Engineer: The target is an AraC family transcriptional regulator from Brucella, possibly a single domain of it: MVLTNVVIRNAVMAYDTGGVQPGLSPYACRQIEAYLQENFRGPVSVPDMAAMLGISAGHFATCFRESFGQTPHRYLLKLRLDEAERCLRETDMPISEIAARLNFSSQSHLTTALRKYRRLTPGKIRQAGASKSRY

The starting minibinder is: SMTPAERARQREFRRLVKSFLEQRAQIERQMVEQFEKYKRQRDSSENALAEYQRAMDALQDRLEALQERFVRQLIELARQQ

Folding the sequences together gives this model.
């Protein structure tokens, strides 16, 4: 994924620098990062983030990709999966409750995303982490 | 100056990038449209979140496949010349 993004960016830059939008300003990046860190567990709206910056949702999506190297959807999913892994390693919280707290539509949705993007199952994560114990 | 082979490679490179940019923009517009649909439906449909996440996952899959195909096309172009 990271190497793919670099190759794509270099090719687009070589094609036409007018076709590559500047990313978000450093200030806007900090605002969006802070917003996402505070809010990733619940519903997050691309239009709301765009409105925070005074730009259209489409323009926001483009600028976000230029600054963060991925879509807002994929970035949000990364934050949620990081937290899901932490919960699975460090607590005995039911998987269905983890999914609900992180705004996945179901336990199956969370499990599928973990398998796809982390190549792990909840069981393997719990075996590798601290344990299951409240102790 | 560029040779005829180098000019042909540059034309193909430009064609590949243009097609990629157009397809990526279309997918990203569809992602925005899905979120706007979800906002309209989330208070009136029990399934709105699940439908939104399924649609967005599919669009993300299409975007990733597009990106991988584009990179493969660039590698193939470099190998031919």
């Amino acid at each position: 994924m990271v190497l793919t993004n670099v190759v794509i960016r270099n090719a687009v830059m070589a094609y036409d620098t007018g076709g590559v939008q500047p990313g978000l300003s450093p200030y806007a990046c900090r605002q969006i990062e802070a917003y996402l860190q505070e809010n990733f567990r619940g519903p997050v709206s691309v239009p709301d983030m765009a409105a925070m910056l005074g730009i259209s949702a489409g323009h926001f999506a483009t600028c976000f990709r230029e600054s963060f190297g991925q879509t807002p959807h994929r970035y949000l999913l990364k934050l949620r999966l990081d937290e899901a892994e932490r919960c699975l390693r460090e607590t005995d919280m039911p998987i269905s409750e983890i999914a609900a707290r992180l705004n996945f539509s179901s336990q199956s949705h969370l499990t599928t995303a973990l398998r796809k993007y982390r190549r792990l199952t909840p069981g393997k994560i719990r075996q590798a982490g601290a344990s299951k114990s409240r102790y | 100056s560029m040779t005829p082979a180098e000019r042909a490679r540059q034309r193909e490179f430009r064609r590949l990038v243009k097609s990629f940019l157009e397809q990526r923009a279309q997918i990203e517009r569809q992602m925005v449209e899905q979120f706007e649909k979800y906002k309209r439906q989330r208070d009136s449909s029990e399934n709105a979140l699940a439908e939104y996440q399924r649609a967005m996952d599919a669009l993300q899959d299409r975007l990733e496949a597009l990106q991988e195909r584009f990179v493969r096309q660039l590698i193939e172009l470099a190998r031919q010349q």

Analyst: Every structure and binding outcome here comes from computed models rather than measurements.

Engineer: What does L21→I + V32→S in the binder do to complex formation?

Analyst: Complex formation is predicted to be strongly disfavoured, with no reliable pose. In the starting design, both residues lie on the first helix, L21 against target V12 and Y15, and V32 against target A57. Isoleucine branches nearer the backbone and serine gives up hydrophobic surface, so either could spoil the fit. We keep the starting design as the working design.

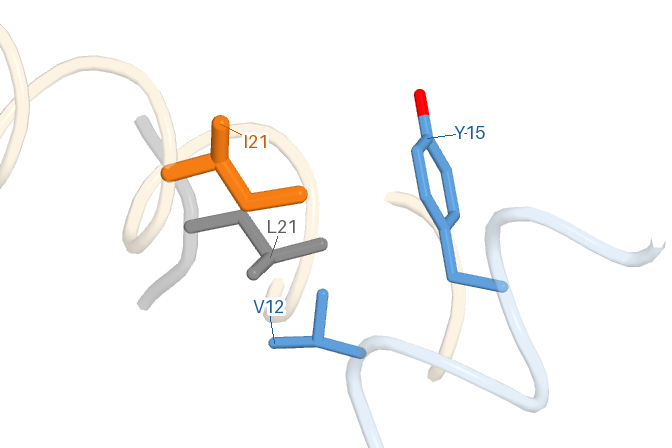
L21→I beside target V12 and Y15, with the old side chain gray, the new one orange and target residues blue. Only one of the repeated predictions is pictured each time, with dashes for its possible hydrogen bonds; the text follows the consensus of the predictions, so the two can differ.

Engineer: What is the binding consequence of F13→S + R24→E?

Analyst: Predicted binding is greatly reduced, and the binder cannot be placed with confidence. Its F13 normally covers target A11, A14 and Y15, a patch too broad for serine. Binder R24 lies against target R65, so glutamate might relieve a repulsion. Losing the ring could outweigh that, but the pair leaves each change's effect unknown.

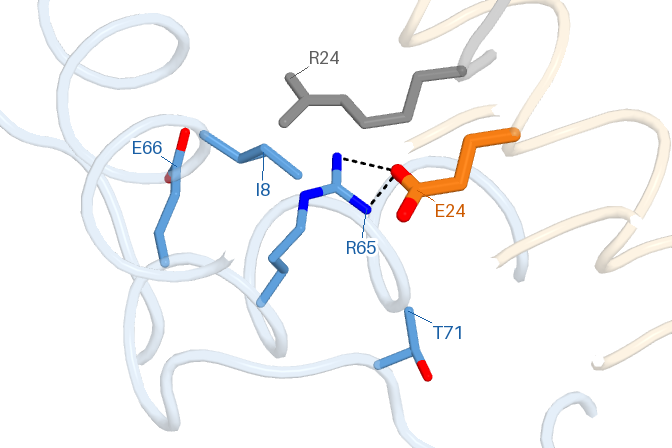
R24→E with target I8, R65, E66 and T71.

Engineer: In the model, does Q10→E tighten or loosen the complex?

Analyst: Neither; the modelled complex is about the same. This first-helix position makes no lasting target contact with either side chain. Packing shifts a little around binder F35 and Q53, and the change is not kept.

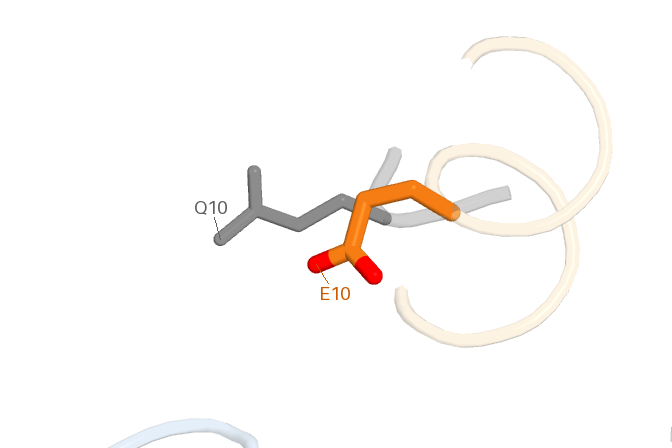
Q10→E, with no target residue near enough to draw.

Engineer: Would Q53→E + Q60→E help or hurt?

Analyst: Hurt, the prediction says. Both sit on the binder's second helix. E53 retains hydrogen bonds to target S105 and H109, but loses the bond to the N103 backbone and the packing on F104. Glutamine's amide can donate to a backbone carbonyl, whereas charged glutamate cannot. E60 still bonds to target T71 but leaves R74, and binder D57 loses its bond to target H73. We drop the pair.

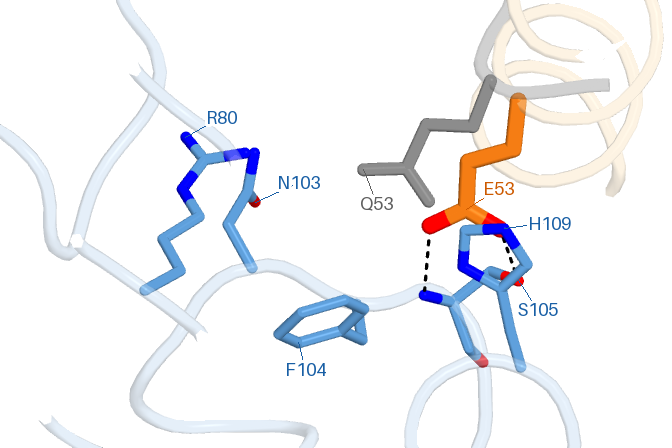
Q53→E with target R80, N103, F104, S105 and H109.

Engineer: How does L49→K affect complex formation?

Analyst: It is predicted to be disfavoured. L49, early in the second helix, rests on target S105. Lysine only grazes the target's N103 to S105 loop, and binder Q53 loses contact with target F104. A compact hydrophobic side chain seems to seat this end better than a flexible, charged one, so leucine stays.

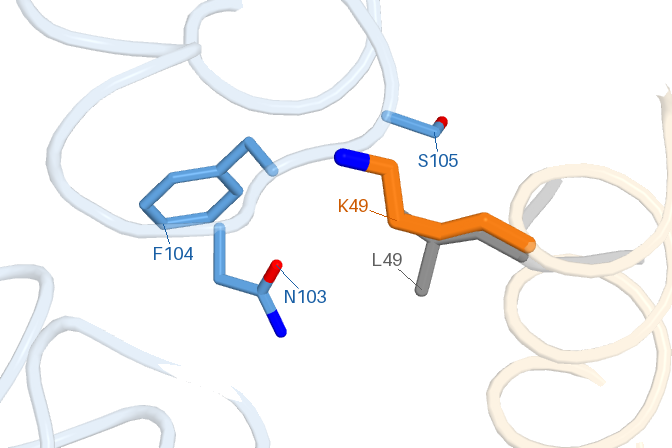
L49→K with target N103, F104 and S105.

Engineer: And what follows for binding from L63→T?

Analyst: Reduced binding is predicted. L63, on the second helix, only brushes target T71, and threonine makes no stable contact. Across on the first helix, E28 loses its packing on target R65, and M31 its packing on target T71. Leucine may brace those residues, which the smaller, less helix-friendly threonine would do poorly. We keep L63.

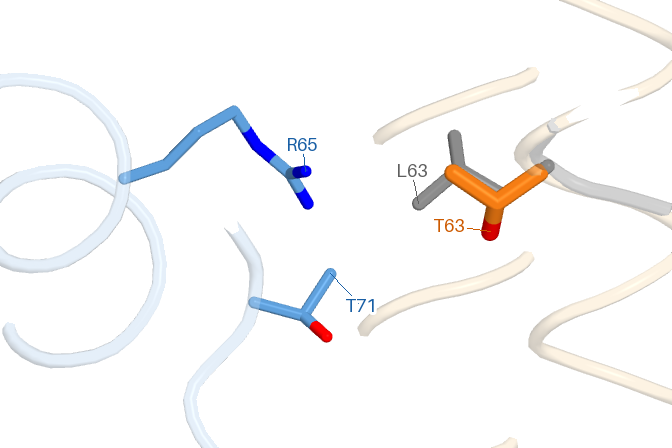
L63→T with target R65 and T71.

Engineer: Does R29→Q make the modelled complex tighter or looser?

Analyst: Neither, to any real extent. Although it adjoins E28 on the binder's first helix, neither arginine nor glutamine here engages the target, so the charge appears dispensable. The working design stands.

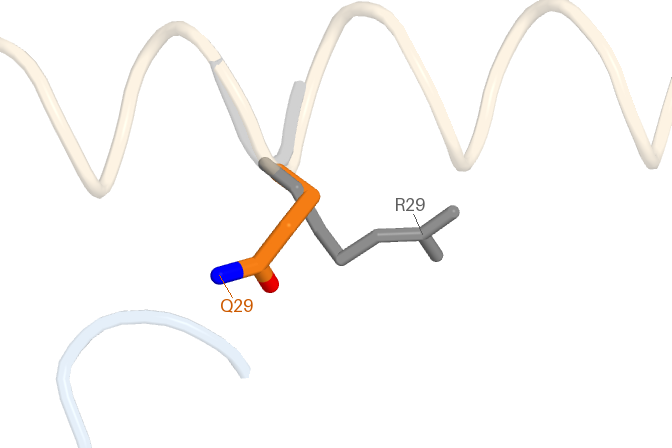
R29→Q, with no target residue within drawing range.

Engineer: Does F20→Y + L49→H help or hurt the interaction?

Analyst: It is predicted to hurt badly, leaving no dependable pose. Binder F20 normally sits against target I8, where tyrosine would bring a hydroxyl to a hydrophobic surface. Histidine puts a polar ring in place of the leucine on target S105. Either could be responsible, and neither is kept.

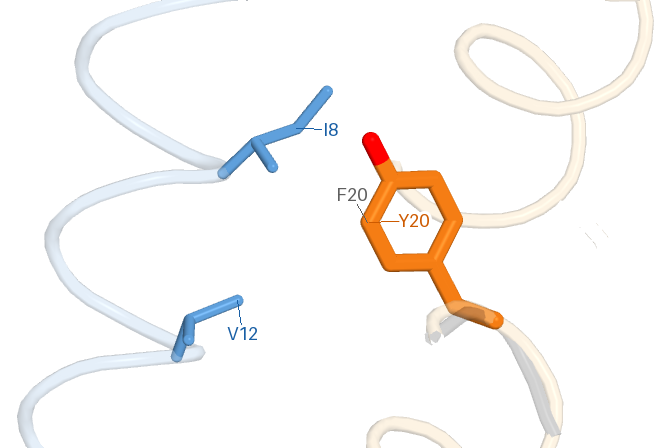
F20→Y with target I8 and V12, the variant overlaid on the earlier design's pose.

Engineer: What is the outcome of T3→S for complex formation?

Analyst: It is predicted to be essentially unaffected. This residue sits in the loop at the binder's start, and neither version holds on to the target. We stay with threonine.

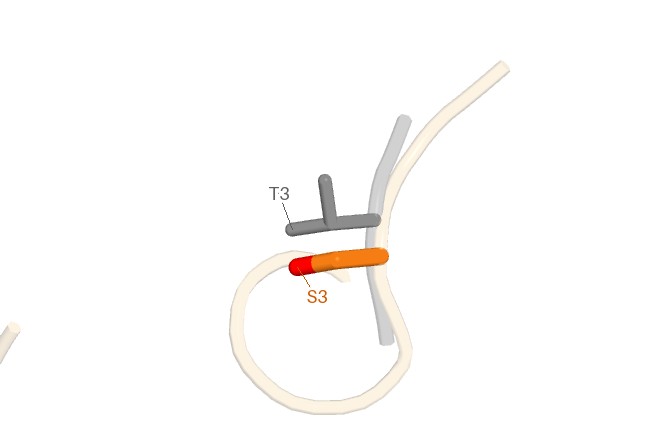
T3→S, with no target residue close enough to show.

Engineer: How would you sum up binding with E28→L?

Analyst: Sharply reduced in the prediction, with no credible pose. Binder E28 both lies against target R65 and forms a salt bridge with it. Leucine could supply packing but no charge, and binder R24 is already close to that arginine. The acid probably makes this positive cluster tolerable, so it stays.

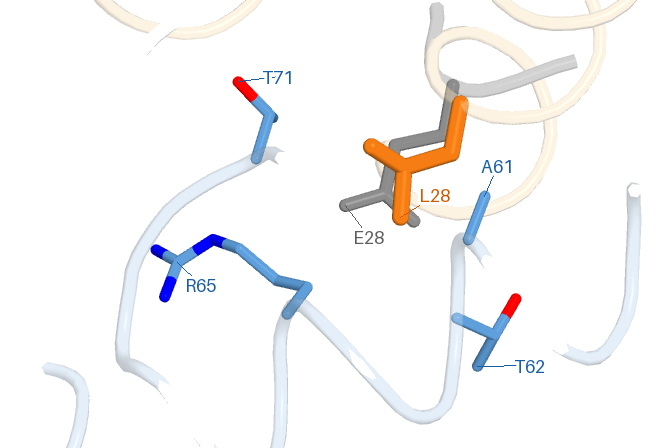
E28→L with target A61, T62, R65 and T71.

Engineer: In the model, does F35→Y + Q53→E tighten or loosen things?

Analyst: It tightens the modelled complex, and this becomes the working design. On the first helix, F35 lies against target V44, S45 and P47. Y35 instead meets V46, P47, P72 and H73, and hydrogen-bonds to the H73 backbone. Binder V32, K39 and L49 also gain packing on target G58, P47 and N103, respectively. E53 again loses the bond to target N103. An anchoring tyrosine hydroxyl is a plausible explanation, though the changes come together.

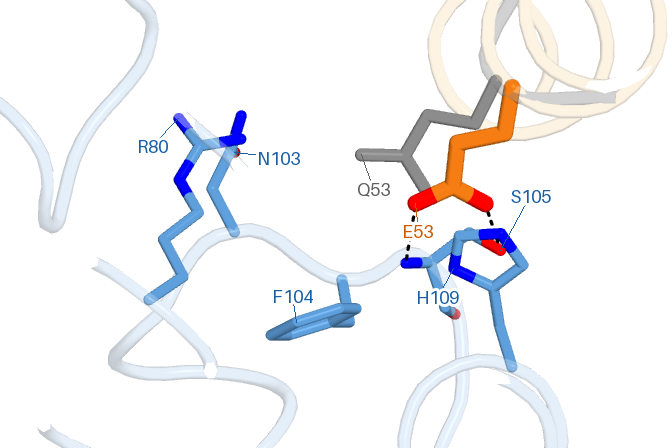
Q53→E with target R80, N103, F104, S105 and H109.

Engineer: Would A25→D + S45→G be a help or a hindrance?

Analyst: A help, by the prediction, and both join the working design. Neither position keeps a target contact before or after: 25 is in the first helix and 45 in the loop between the helices. Elsewhere, binder E36 gains packing on target A57, and binder E64 a hydrogen bond to target Y117. Glycine might ease the turn, but the contacts don't establish the cause.

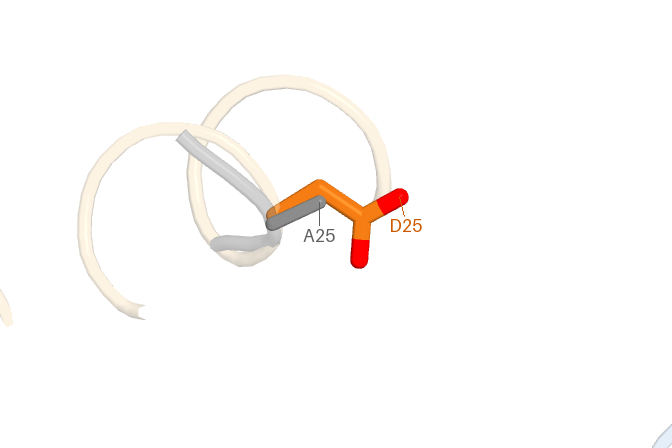
A25→D, with no target residue near enough to appear.

Engineer: What do you expect of R14→L + F20→Y for complex formation?

Analyst: It is predicted to be heavily disfavoured, and the pose becomes uncertain. Binder R14 lies along target Y15 and bonds to its backbone, a bond leucine's side chain cannot make. Tyrosine again brings a hydroxyl near target I8. Both designs containing Y20 fare very poorly, which casts suspicion on it, but each has another change. We keep neither.

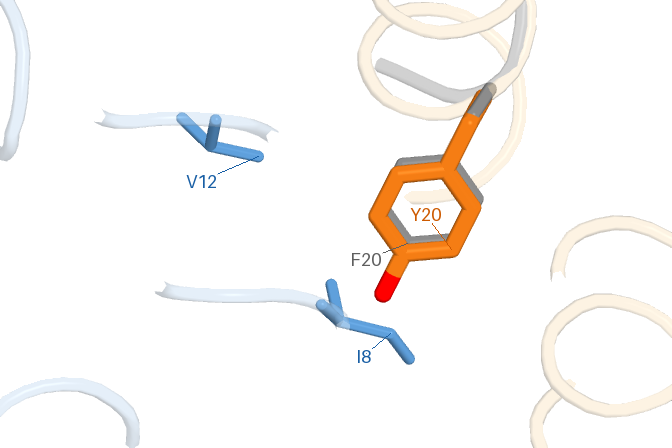
F20→Y with target I8 and V12, superimposed on the earlier design's pose.

Engineer: What does E53→Q mean for binding?

Analyst: Enhanced binding is predicted, so the working design returns to glutamine. Q53 keeps the hydrogen bonds to target S105 and regains those to H109 and the N103 backbone. Binder K18 also gains packing on target Y15, Q60 on target R74, and E64 forms a salt bridge with target K116. This single change supports the need for a donor at 53, and suggests that Y35 drove the earlier gain despite E53.

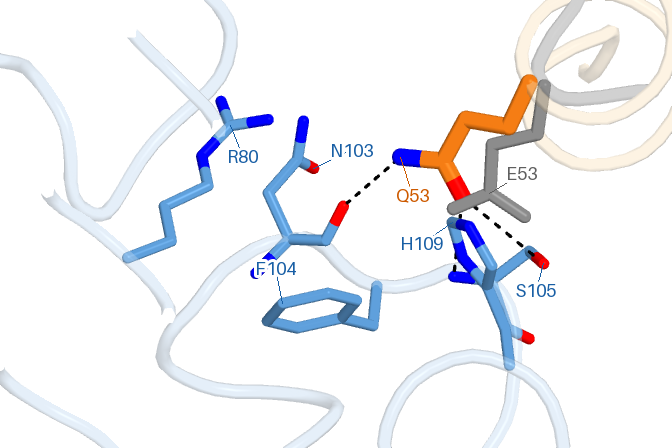
E53→Q with target R80, N103, F104, S105 and H109.

Engineer: Does the model tighten or loosen with E28→Q + L49→K?

Analyst: The modelled complex loosens drastically, with no trustworthy pose. Glutamine resembles binder E28 in shape but cannot form its salt bridge with target R65. Lysine replaces the leucine that now rests on target N103 and S105. Since L49→K is unfavourable alone, we can't assign the loss to Q28, though it fits a need for charge there. Both are dropped.

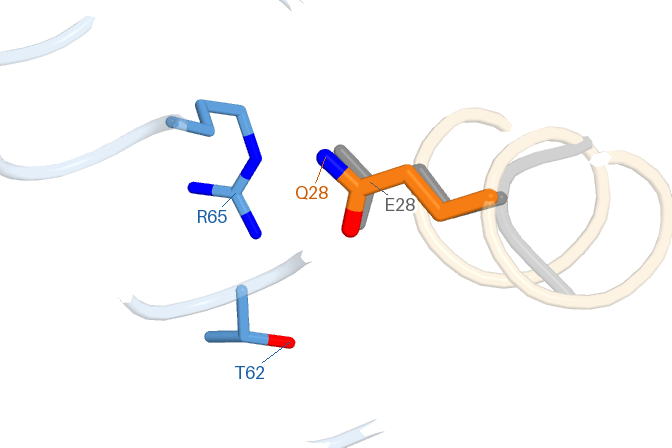
E28→Q with target T62 and R65, the variant placed on the earlier design's pose.

Engineer: Would Q60→E alone help or hurt?

Analyst: Neither, really, in the prediction. Glutamate keeps the hydrogen bond to target T71 and the packing on H73, while trading R74 packing for T71. Binder E64 also stops packing on target Y117. Either side chain can accept a hydrogen bond, which may explain the tolerance and points to E53 as the likelier liability in their earlier pairing. Q60 stays.

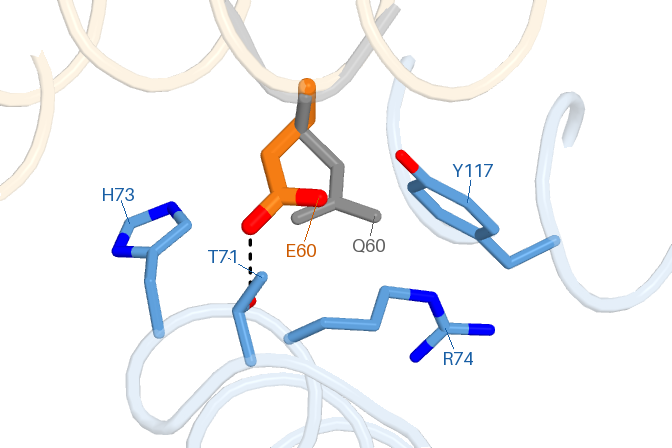
Q60→E with target T71, H73, R74 and Y117.

Engineer: What happens to complex formation with M31→Q + Q60→H?

Analyst: It is predicted to be strongly disfavoured, with no convincing placement. Binder M31 and Q60 approach target T71 from different helices, one packing and the other hydrogen-bonding. Glutamine makes 31 more polar, while a rigid histidine at 60 may miss the bond or crowd target H73. Their effects can't be separated, and neither is kept.

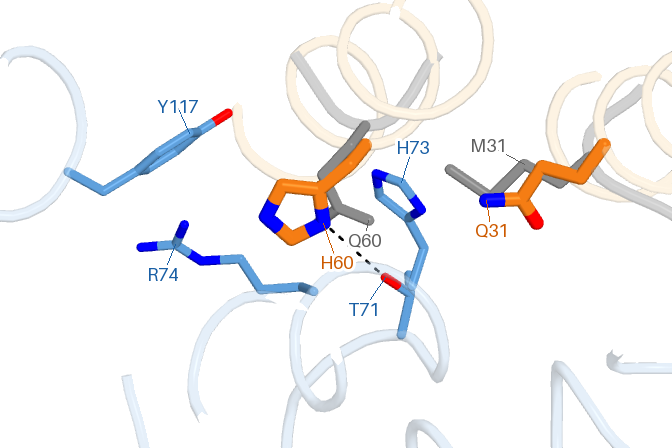
Q60→H and M31→Q with target T71, H73, R74 and Y117.

Engineer: Which design comes out best overall?

Analyst: The one carrying A25→D + F35→Y + S45→G, with Q53 restored. It is predicted to bind far better than the start, with a confidently modelled interface: SMTPAERARQREFRRLVKSFLEQRDQIERQMVEQYEKYKRQRDSGENALAEYQRAMDALQDRLEALQERFVRQLIELARQQ

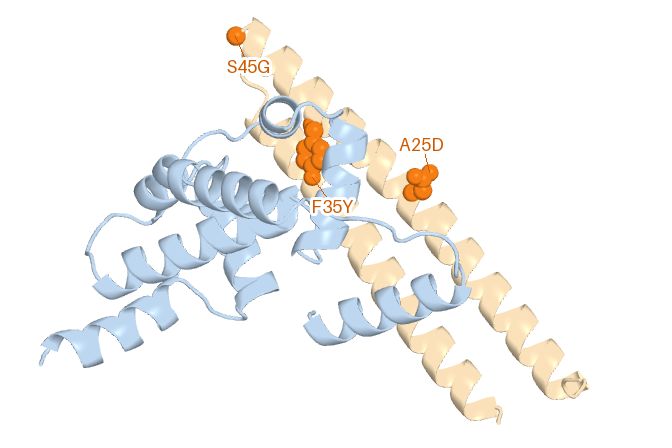
The whole final complex, with the target pale blue, the binder pale orange and side chains that differ from the start as orange spheres.

Engineer: So what does this target want from a binder?

Analyst: The predictions favour hydrophobic cover from binder F13, V17, F20, L21, F70 and V71 over the target helix running from V7 to Y15. Further along, they favour an acid at binder 28 facing target R65, and a tyrosine at 35 reaching the target H73 backbone. Binder M31 and V32 pack between those anchors, probably with support from L63.

On the second helix, they favour leucine at 49 and glutamine at 53 against the target's N103 to S105 loop, with glutamine or glutamate at 60 for target T71. Binder D57 bonds to target H73 and H109, and D61 and E64 pair with target K116, though none of these is varied. D25 and G45 are favoured as a pair, while 3, 10 and 29 tolerate the changes tried.

The predictions argue against removing the charge at 28, putting lysine at 49 or glutamate at 53, and shrinking 63 to threonine. Making the hydrophobic contacts smaller or more polar also looks risky, although much of that evidence comes from paired changes.